Designing a nanobody against a Bacillota peptidase S8/S53 domain-containing protein

An isoleucine on a β-strand sits at the heart of this site, offering a binder both a greasy side chain and backbone atoms for hydrogen bonding. It belongs to the target, a peptidase S8/S53 domain-containing protein from Bacillota, and the binder is a nanobody. All structures and binding effects described here come from computation, not experiment.

Target sequence: MKKIKIGIIDGYYRNDEEKNIITVNNSKIQNINNFHTKIILDLIKNKLGDSCERNIEFVILPILNLNNFGELRDLYWALEKCLLMDVDIINVSLGTNRVIKNKIIDKLIGELKKKGC

Starting nanobody: QVQLQESGGGLVAAGGSLRLSCAASGNIFSNALMGWYRQAPGKERELVASISLLGNTLYADSVKGRFTISRDNAKNTVYLAMASLKPEDTAVYYCAAFKFGSFGSFGGIILKKAYWGQGTQVTVSS

A model of the two together, with the target as the first chain:
């Protein structure tokens, strides 16, 4: 019954109706849903299928502002938060086009299958 | 090849003290969240304490105020000072290191790597 925790290092995203999303507070980042972050989540969910989704928890680590700029120090902050929250796998898709993002997500799906998903 | 090595376990009377040490290879210790876990017979392994590179600590409620985790980055060593020991603290204590691997310049998938010691027995007699 242990959920697989996926860290999403991107912008801010929260939807209280999605019980499998946890958003880490970062006072440097406005609490306004970031469209890029929503795209990443939608791409992952589209490839997961229903069989895996029940055992997945997304941990959102906001480091990008609404213009999708962030500082490298905030990446270190996000990695440490992921360790403290017991995140299993991290997805980082910063500054990439849709084709590359899909390739990164395909690799994520492959790793989830290795973990019994 | 032993990548994490615990020492300092043993038999101690209730109310006594012990200090555990865990020596790590530098490539494992570097930038790792270091921790101590314990497992009593018939129970699941549980977190006792953890310490980040920057010194942020986390303790299980059952050990707060009695146990202190520390790290010596120059020696690649993490310690657990245990005081006011109780029979309930009897367990095998494991050192652990957690870190994320590398990723490509455009991003990617980063996997958590976990390293475990072989464990050291702590027995607290009543």
């Amino acid at each position: 019954m242990k959920k697989i925790k996926i860290g999403i290092i991107d912008g801010y995203y929260r939807n209280d109706e999605e019980k499998n999303i946890i958003t880490v507070n970062n006072s440097k980042i406005q609490n306004i849903n970031n469209f890029h972050t929503k795209i990443i989540l939608d791409l992952i969910k589209n490839k997961l299928g229903d069989s895996c989704e029940r055992n997945i928890e997304f941990v959102i680590l906001p480091i990008l502002n609404l213009n999708n700029f962030g500082e490298l120090r905030d990446l270190y902050w996000a990695l440490e938060k992921c360790l403290l929250m017991d995140v299993d796998i991290i997805n980082v898709s910063l500054g990439t086009n849709r084709v590359i993002k899909n390739k990164i997500i395909d690799k994520l799906i492959g790793e989830l299958k290795k973990k019994g998903c | 090849q032993v990548q994490l090595q615990e020492s300092g376990g043993g038999l101690v009377a209730a109310g006594g003290s012990l200090r555990l040490s865990c020596a790590a290879s530098g490539n494992i210790f570097s930038n790792a969240l270091m921790g101590w876990y314990r497992q009593a017979p018939g129970k699941e392994r549980e977190l006792v304490a953890s310490i980040s590179l920057l010194g942020n600590t986390l303790y299980a409620d059952s050990v707060k105020g009695r146990f202190t985790i520390s790290r010596d980055n120059a020696k690649n060593t993490v310690y657990l000072a245990m005081a006011s020991l109780k029979p309930e603290d009897t367990a095998v204590y494991y050192c652990a290191a957690f870190k994320f691997g590398s990723f490509g310049s455009f991003g990617g998938i980063i996997l958590k790597k976990a390293y475990w010691g072989q464990g050291t027995q702590v027995t607290v007699s009543s």

Residues are numbered sequentially along each chain, not by an antibody scheme. That isoleucine is the target's Ile90, and the nanobody's CDR3 loop runs alongside it, pairing backbone with Ile90 and Val92. CDR3 also reaches two target helices, one bearing Glu80 and Leu83, the other Ile104 and Leu108, while Ser52 in CDR2 hydrogen-bonds to the target's Glu80. Each trial is compared with the working design, the best so far, which is initially the starting nanobody.

1. What happens with tyrosine in place of Phe106 and lysine in place of Ile109, both in CDR3? The variant is expected to be a weaker binder, and no reliable complex emerges. Phe106 lay against the target's Thr96, Ile100 and Ile104, and Ile109 against Asn91, Ile104, Lys107 and Leu108. A charge may suit that largely greasy patch poorly, but the two changes cannot be separated.

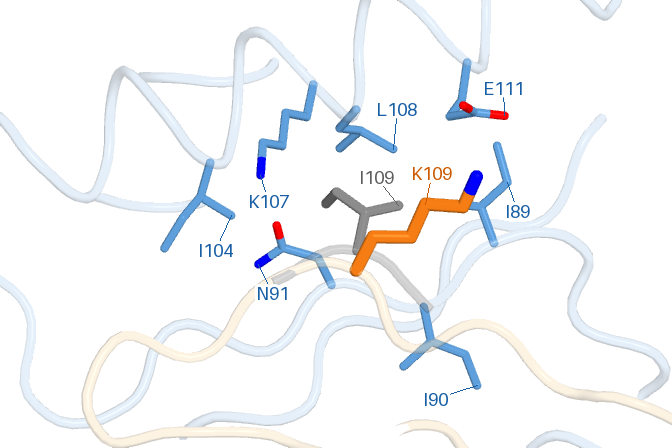
Lysine in place of Ile109 near the target's Ile104, Lys107 and Leu108, with the old side chain gray, the new one orange and target residues blue. The close-ups each come from a single predicted structure, whose polar contacts are dashed; the text goes by what most predictions agree on, which may be fewer bonds.

2. How does valine in place of Leu33, in CDR1, fare? The modelled interface deteriorates. Leu33 only grazed the target's Leu83, yet with the shorter valine the nanobody cannot be placed dependably. So faint a contact does not explain the result.

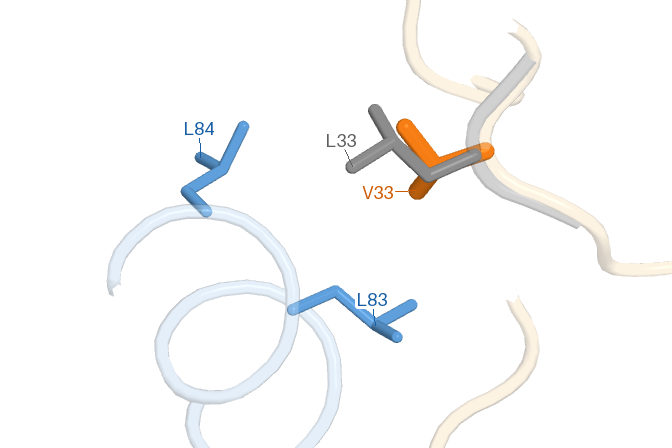
Valine in place of Leu33, overlaid on the earlier pose beside the target's Leu83 and Leu84.

3. What does tryptophan in place of Phe106 do? Predicted binding stays about the same, and the change is not kept. The larger ring gives up phenylalanine's contacts with the target's Thr96, Ile100 and Ile104, while its backbone hydrogen-bonds to that of Leu94. The nanobody's Leu54 also leaves the target's Tyr76. Gains and losses may roughly cancel.

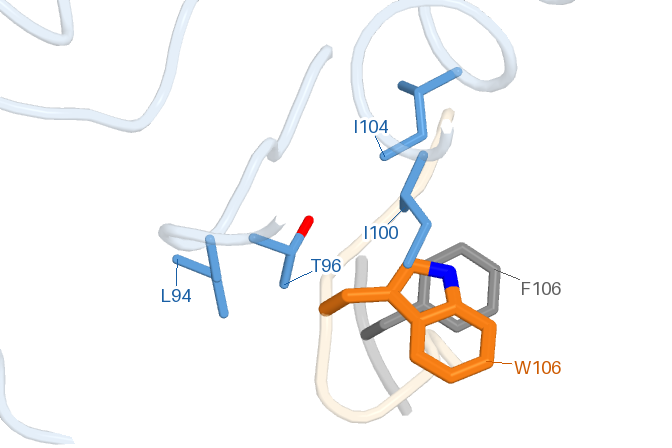
Tryptophan in place of Phe106, with the target's Leu94, Thr96, Ile100 and Ile104.

4. And isoleucine in place of Phe100, in CDR3? This is expected to be a weaker binder. The phenylalanine ring rested on the target's Ile90, and the variant has no trustworthy pose. Isoleucine is also hydrophobic, but it is smaller and branches next to the backbone, so shape may be the difficulty.

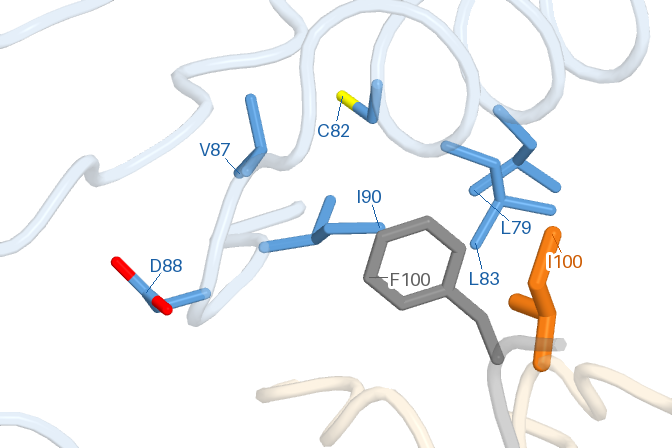
Isoleucine in place of Phe100, with the target's Leu79, Cys82, Leu83 and Ile90.

5. What comes of glutamate in place of Ile109 with methionine in place of Leu111? The modelled interface deteriorates, leaving the binding arrangement uncertain. Leu111, also in CDR3, touched the target's Ile89 and Glu111. Methionine keeps its hydrophobic character, whereas glutamate brings a charge toward the target's Ile104 and Leu108. That makes glutamate the likelier cause, though neither change is tested alone.

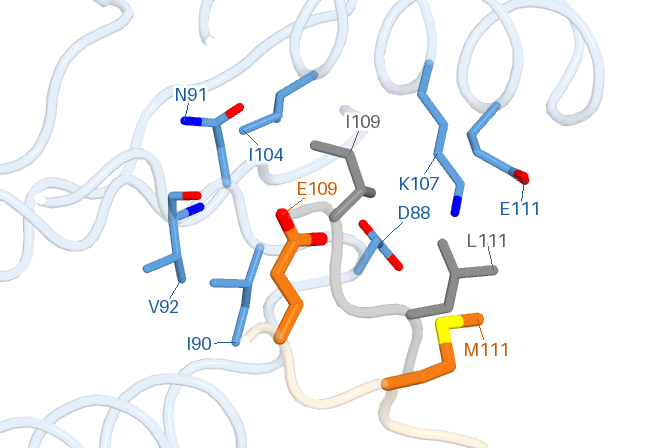
Glutamate in place of Ile109 and methionine in place of Leu111, overlaid on the earlier pose near the target's Ile104, Lys107 and Glu111.

6. What about arginine in place of Ile109, on its own? A weaker binder is expected, again without a credible complex. This single change removes the hydrophobic side chain that lay against the target's Ile104 and Leu108. Together with the lysine and glutamate variants, it suggests that this patch disfavors a charge of either sign.

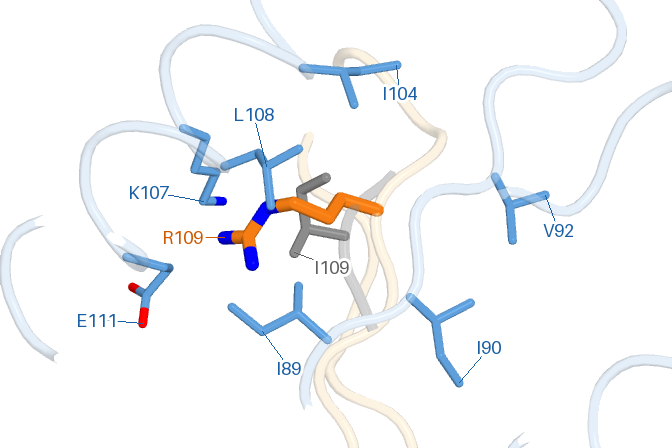
Arginine in place of Ile109, with the target's Ile104, Lys107, Leu108 and Glu111.

7. Does tyrosine in place of Leu33 make a difference? The modelled interface is about as good as before, so leucine stays. Where leucine brushed the target's Leu83, the ring lies against both Glu80 and Leu83. Elsewhere, the nanobody's Leu54 loses the target's Tyr76 and its Phe106 loses Ile100, which may offset the gain.

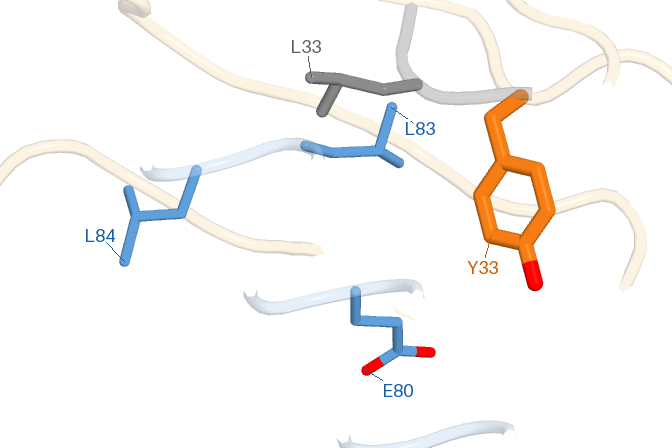
Tyrosine in place of Leu33, with the target's Glu80, Leu83 and Leu84.

8. What follows from asparagine in place of Lys112, in CDR3? The nanobody is expected to be a weaker binder, and its position becomes uncertain. Lysine formed a salt bridge with the target's Asp86 and a hydrogen bond to the backbone of Val87. Short, neutral asparagine probably lacks the reach and charge that this acidic loop favors.

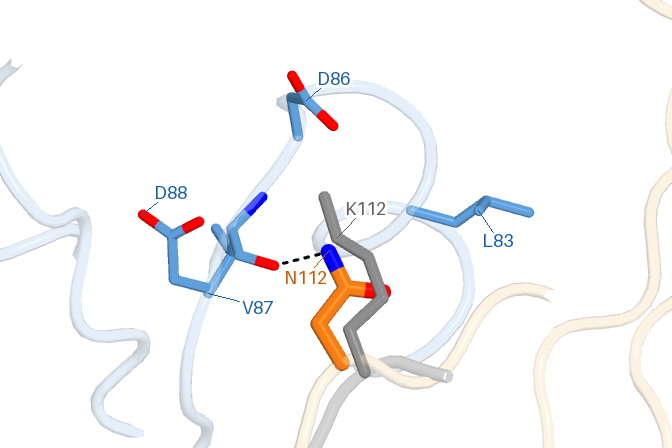
Asparagine in place of Lys112, with the target's Asp86, Val87 and Asp88.

9. How does leucine in place of Ile110, in CDR3, turn out? The modelled interface improves, and this variant becomes the working design. Both residues lie against the target's Ile90 and hydrogen-bond to it backbone to backbone, and the nanobody's Leu54 now loses the target's Tyr76. These contacts do not account for the gain, although leucine's branching may simply fit better.

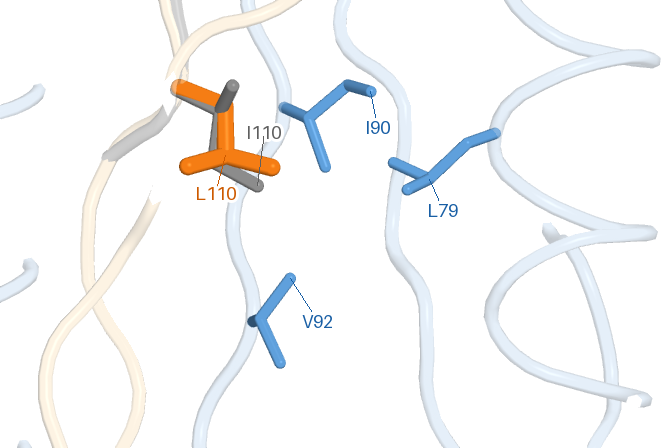
Leucine in place of Ile110, with the target's Leu79, Ile90 and Val92.

10. What is the effect of lysine in place of Phe98, in CDR3? A stronger binder is expected, and the change is carried forward. In the working design, Phe98 only skimmed the target's Leu83. Lysine lightly touches both Leu83 and Asp86, while the nanobody's Lys112 slips off Leu83. A positive charge near the acidic loop may help, though no salt bridge from Lys98 appears here.

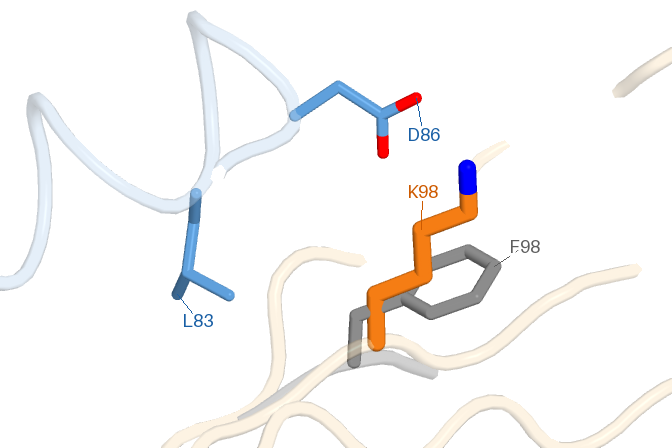
Lysine in place of Phe98, with the target's Leu83 and Asp86.

11. Where does leucine in place of Phe103, in CDR3, lead? Predicted binding is essentially unchanged, and the working design stands. Leucine keeps phenylalanine's contact with the target's Leu75 and adds Val92. An aromatic ring therefore seems unnecessary here.

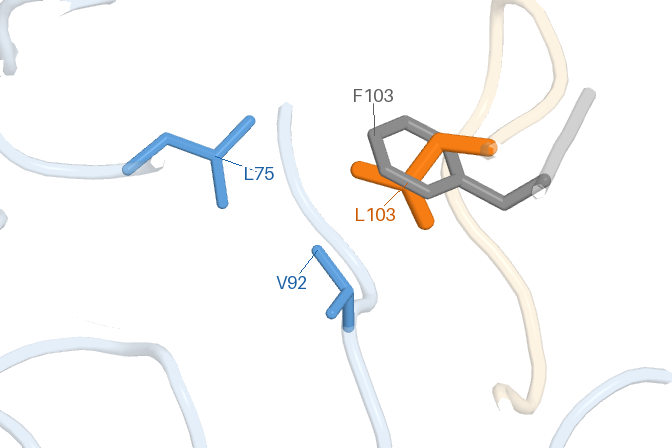
Leucine in place of Phe103, with the target's Leu75 and Val92.

12. What happens with serine in place of Leu54, in CDR2? The modelled interface improves, and serine joins the working design. Leucine had only a glancing contact with the target's Glu80, whereas serine hydrogen-bonds to it through both side chain and backbone. A small hydroxyl group plausibly suits a carboxylate better than hydrocarbon does. The nanobody's Lys112 also regains the target's Leu83 and its hydrogen bond to the Val87 backbone.

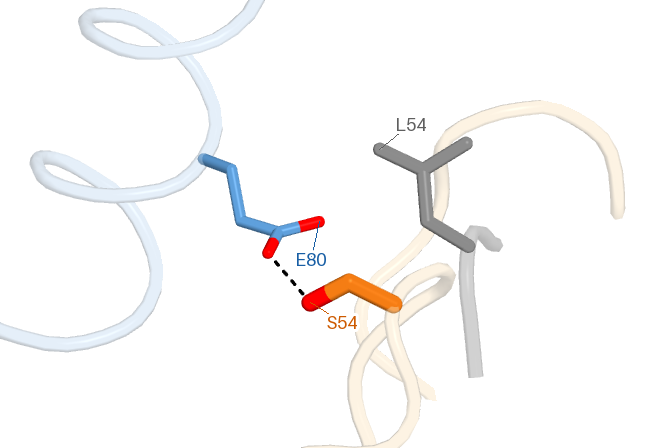
Serine in place of Leu54, with the target's Glu80.

13. How does isoleucine in place of Phe100 fare in this newer design? It is expected to be a much weaker binder. Phenylalanine reached the target's Cys82, Leu83, Val87 and Ile90, while isoleucine keeps Leu83 and Ile90 and trades the others for Leu79. The nanobody's Lys98 gains a salt bridge to the target's Asp86, but Lys112 loses its hold on Leu83 and the Val87 backbone. As in trial 4, isoleucine's shape seems ill suited to this pocket.

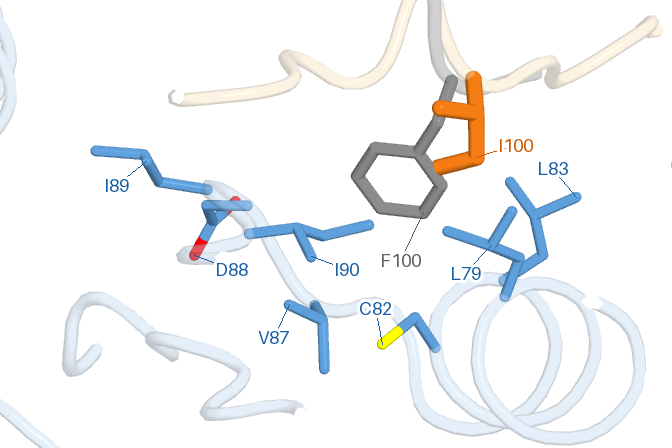
Isoleucine in place of Phe100, with the target's Leu79, Cys82, Leu83, Val87 and Ile90.

14. What results from valine in place of Lys98, phenylalanine in place of Gly108 and tryptophan in place of Leu110, all in CDR3? The modelled interface deteriorates sharply. Valine sits more firmly on the target's Leu83 than lysine did, phenylalanine adds side-chain contacts with Val92, Thr96 and Ile104, and tryptophan trades Ile90's side chain for Leu79. The backbone pairing survives. Crowding along the strand or the lost charge could be responsible, but no single change can be blamed.

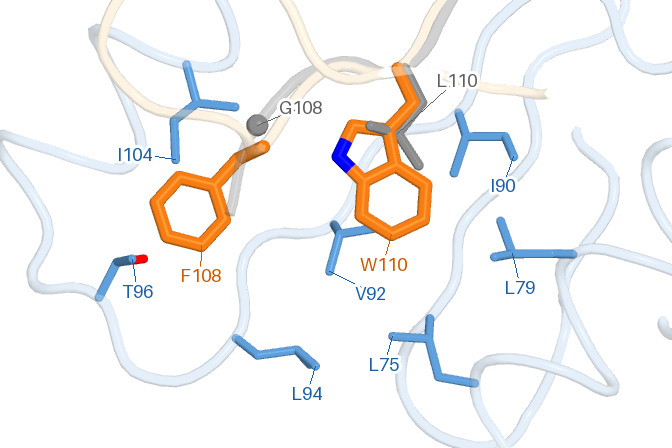
Phenylalanine in place of Gly108 and tryptophan in place of Leu110, with the target's Leu79, Ile90, Val92, Thr96 and Ile104.

15. And threonine in place of Leu33 with arginine in place of Lys112? The pair is expected to make a stronger binder, and both are kept. Threonine retains the target's Leu83 and adds Leu84. Arginine preserves lysine's hydrogen bonds to the Val87 and Asp88 backbone, and shifts the salt bridge from Asp86 to Asp88. The nanobody's framework Tyr37 now hydrogen-bonds to the target's Asp86, and its Ser50 to the Leu84 backbone, though Ser54 loses its backbone bond to Glu80. The wider polar network may explain the gain, which neither change can claim alone.

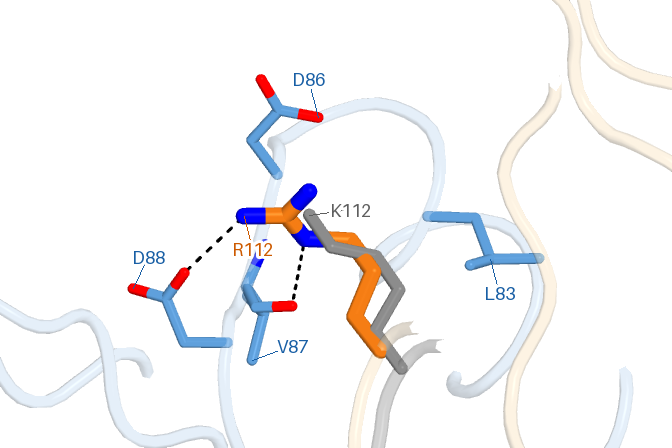
Arginine in place of Lys112, with the target's Leu83, Asp86, Val87 and Asp88.

16. What about glycine in place of Phe106, proline in place of Gly107 and valine in place of Ile109? The modelled interface holds roughly level, and none is adopted. Positions 106 and 107 touch the target only lightly, before and after. Valine loses the target's Asn91 but keeps Ile104, Lys107 and Leu108, consistent with a preference for a hydrophobic residue at 109.

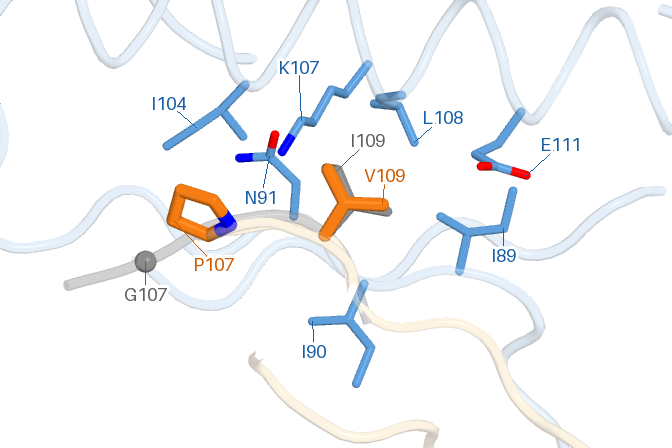
Valine in place of Ile109 and proline in place of Gly107, with the target's Asn91, Ile104, Lys107 and Leu108.

17. What comes of leucine in place of Phe100, leucine in place of Phe103 and isoleucine in place of Leu111? The modelled interface improves, and all three are carried forward. Leu100 keeps the target's Leu83 and Ile90 and swaps Cys82 for Leu79. Leu103 brushes the target's Lys107 and Glu111, where phenylalanine had no lasting contact, and Ile111 retains Ile89 and Glu111. The nanobody's Leu110 also gains the target's Leu79, and its Arg112 gains Val87. Credit cannot be divided, and because Leu100 meets the same residues that isoleucine did in trial 13, contacts alone do not explain their different outcomes.

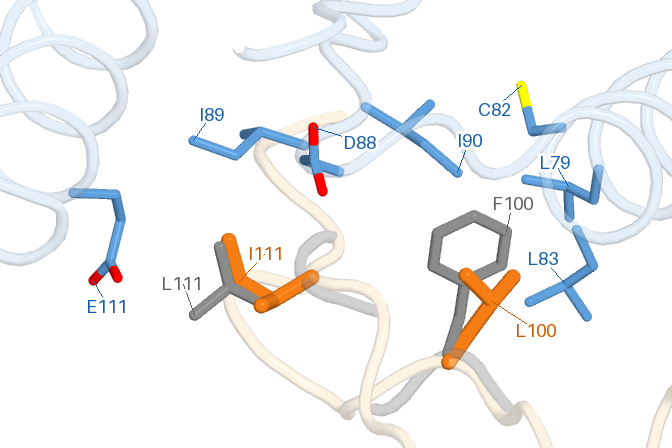
Leucine in place of Phe100 and isoleucine in place of Leu111, with the target's Leu79, Leu83, Ile89, Ile90 and Glu111.

The design from trial 17 is the best overall. Its interface is modelled with confidence, and it is expected to be a much stronger binder than the starting nanobody. Its new residues are Thr33, Ser54, Lys98, Leu100, Leu103, Leu110, Ile111 and Arg112.

Final nanobody: QVQLQESGGGLVAAGGSLRLSCAASGNIFSNATMGWYRQAPGKERELVASISLSGNTLYADSVKGRFTISRDNAKNTVYLAMASLKPEDTAVYYCAAKKLGSLGSFGGILIRKAYWGQGTQVTVSS

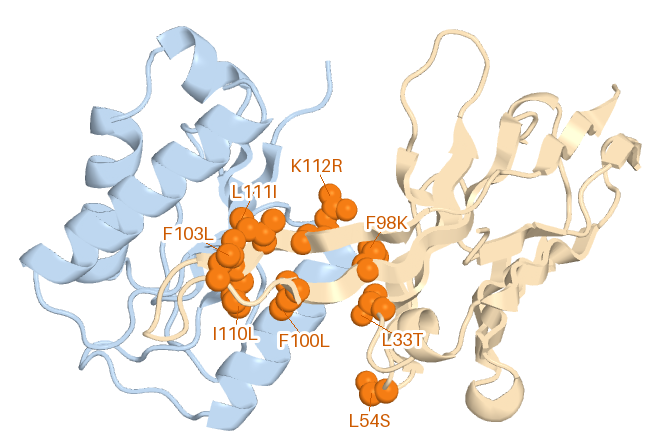
The whole final complex, with the target pale blue, the nanobody pale orange and the side chains that differ from the start as orange spheres.

What does this target want from a binder? The predictions favor a CDR3 that pairs backbone with the target's strand region, through Gly108 to Val92, Leu110 to Ile90 and Arg112 to Asp88. Around that pairing, they favor moderately sized hydrophobic side chains: leucine at nanobody positions 100 and 110 against the target's Leu79 and Ile90, isoleucine at 109 against Ile104 and Leu108, and isoleucine or leucine at 111 against Ile89.

At the acidic edges, the predictions favor long, positive side chains at nanobody positions 98 and 112, where the final Lys98 forms a salt bridge with the target's Asp86 and Arg112 with Asp88. The target's Glu80 suits small hydrogen-bond donors, supplied by the nanobody's Ser52, Ser54 and Asn56. Positions 103 and 106 appear more tolerant.

The predictions argue against a charge at nanobody position 109, isoleucine at 100, asparagine at 112 and valine at 33, although the similarly sized threonine at 33 belongs to the best design. Large rings at 108 and 110 also call for caution, though they were tried only together and alongside the loss of Lys98.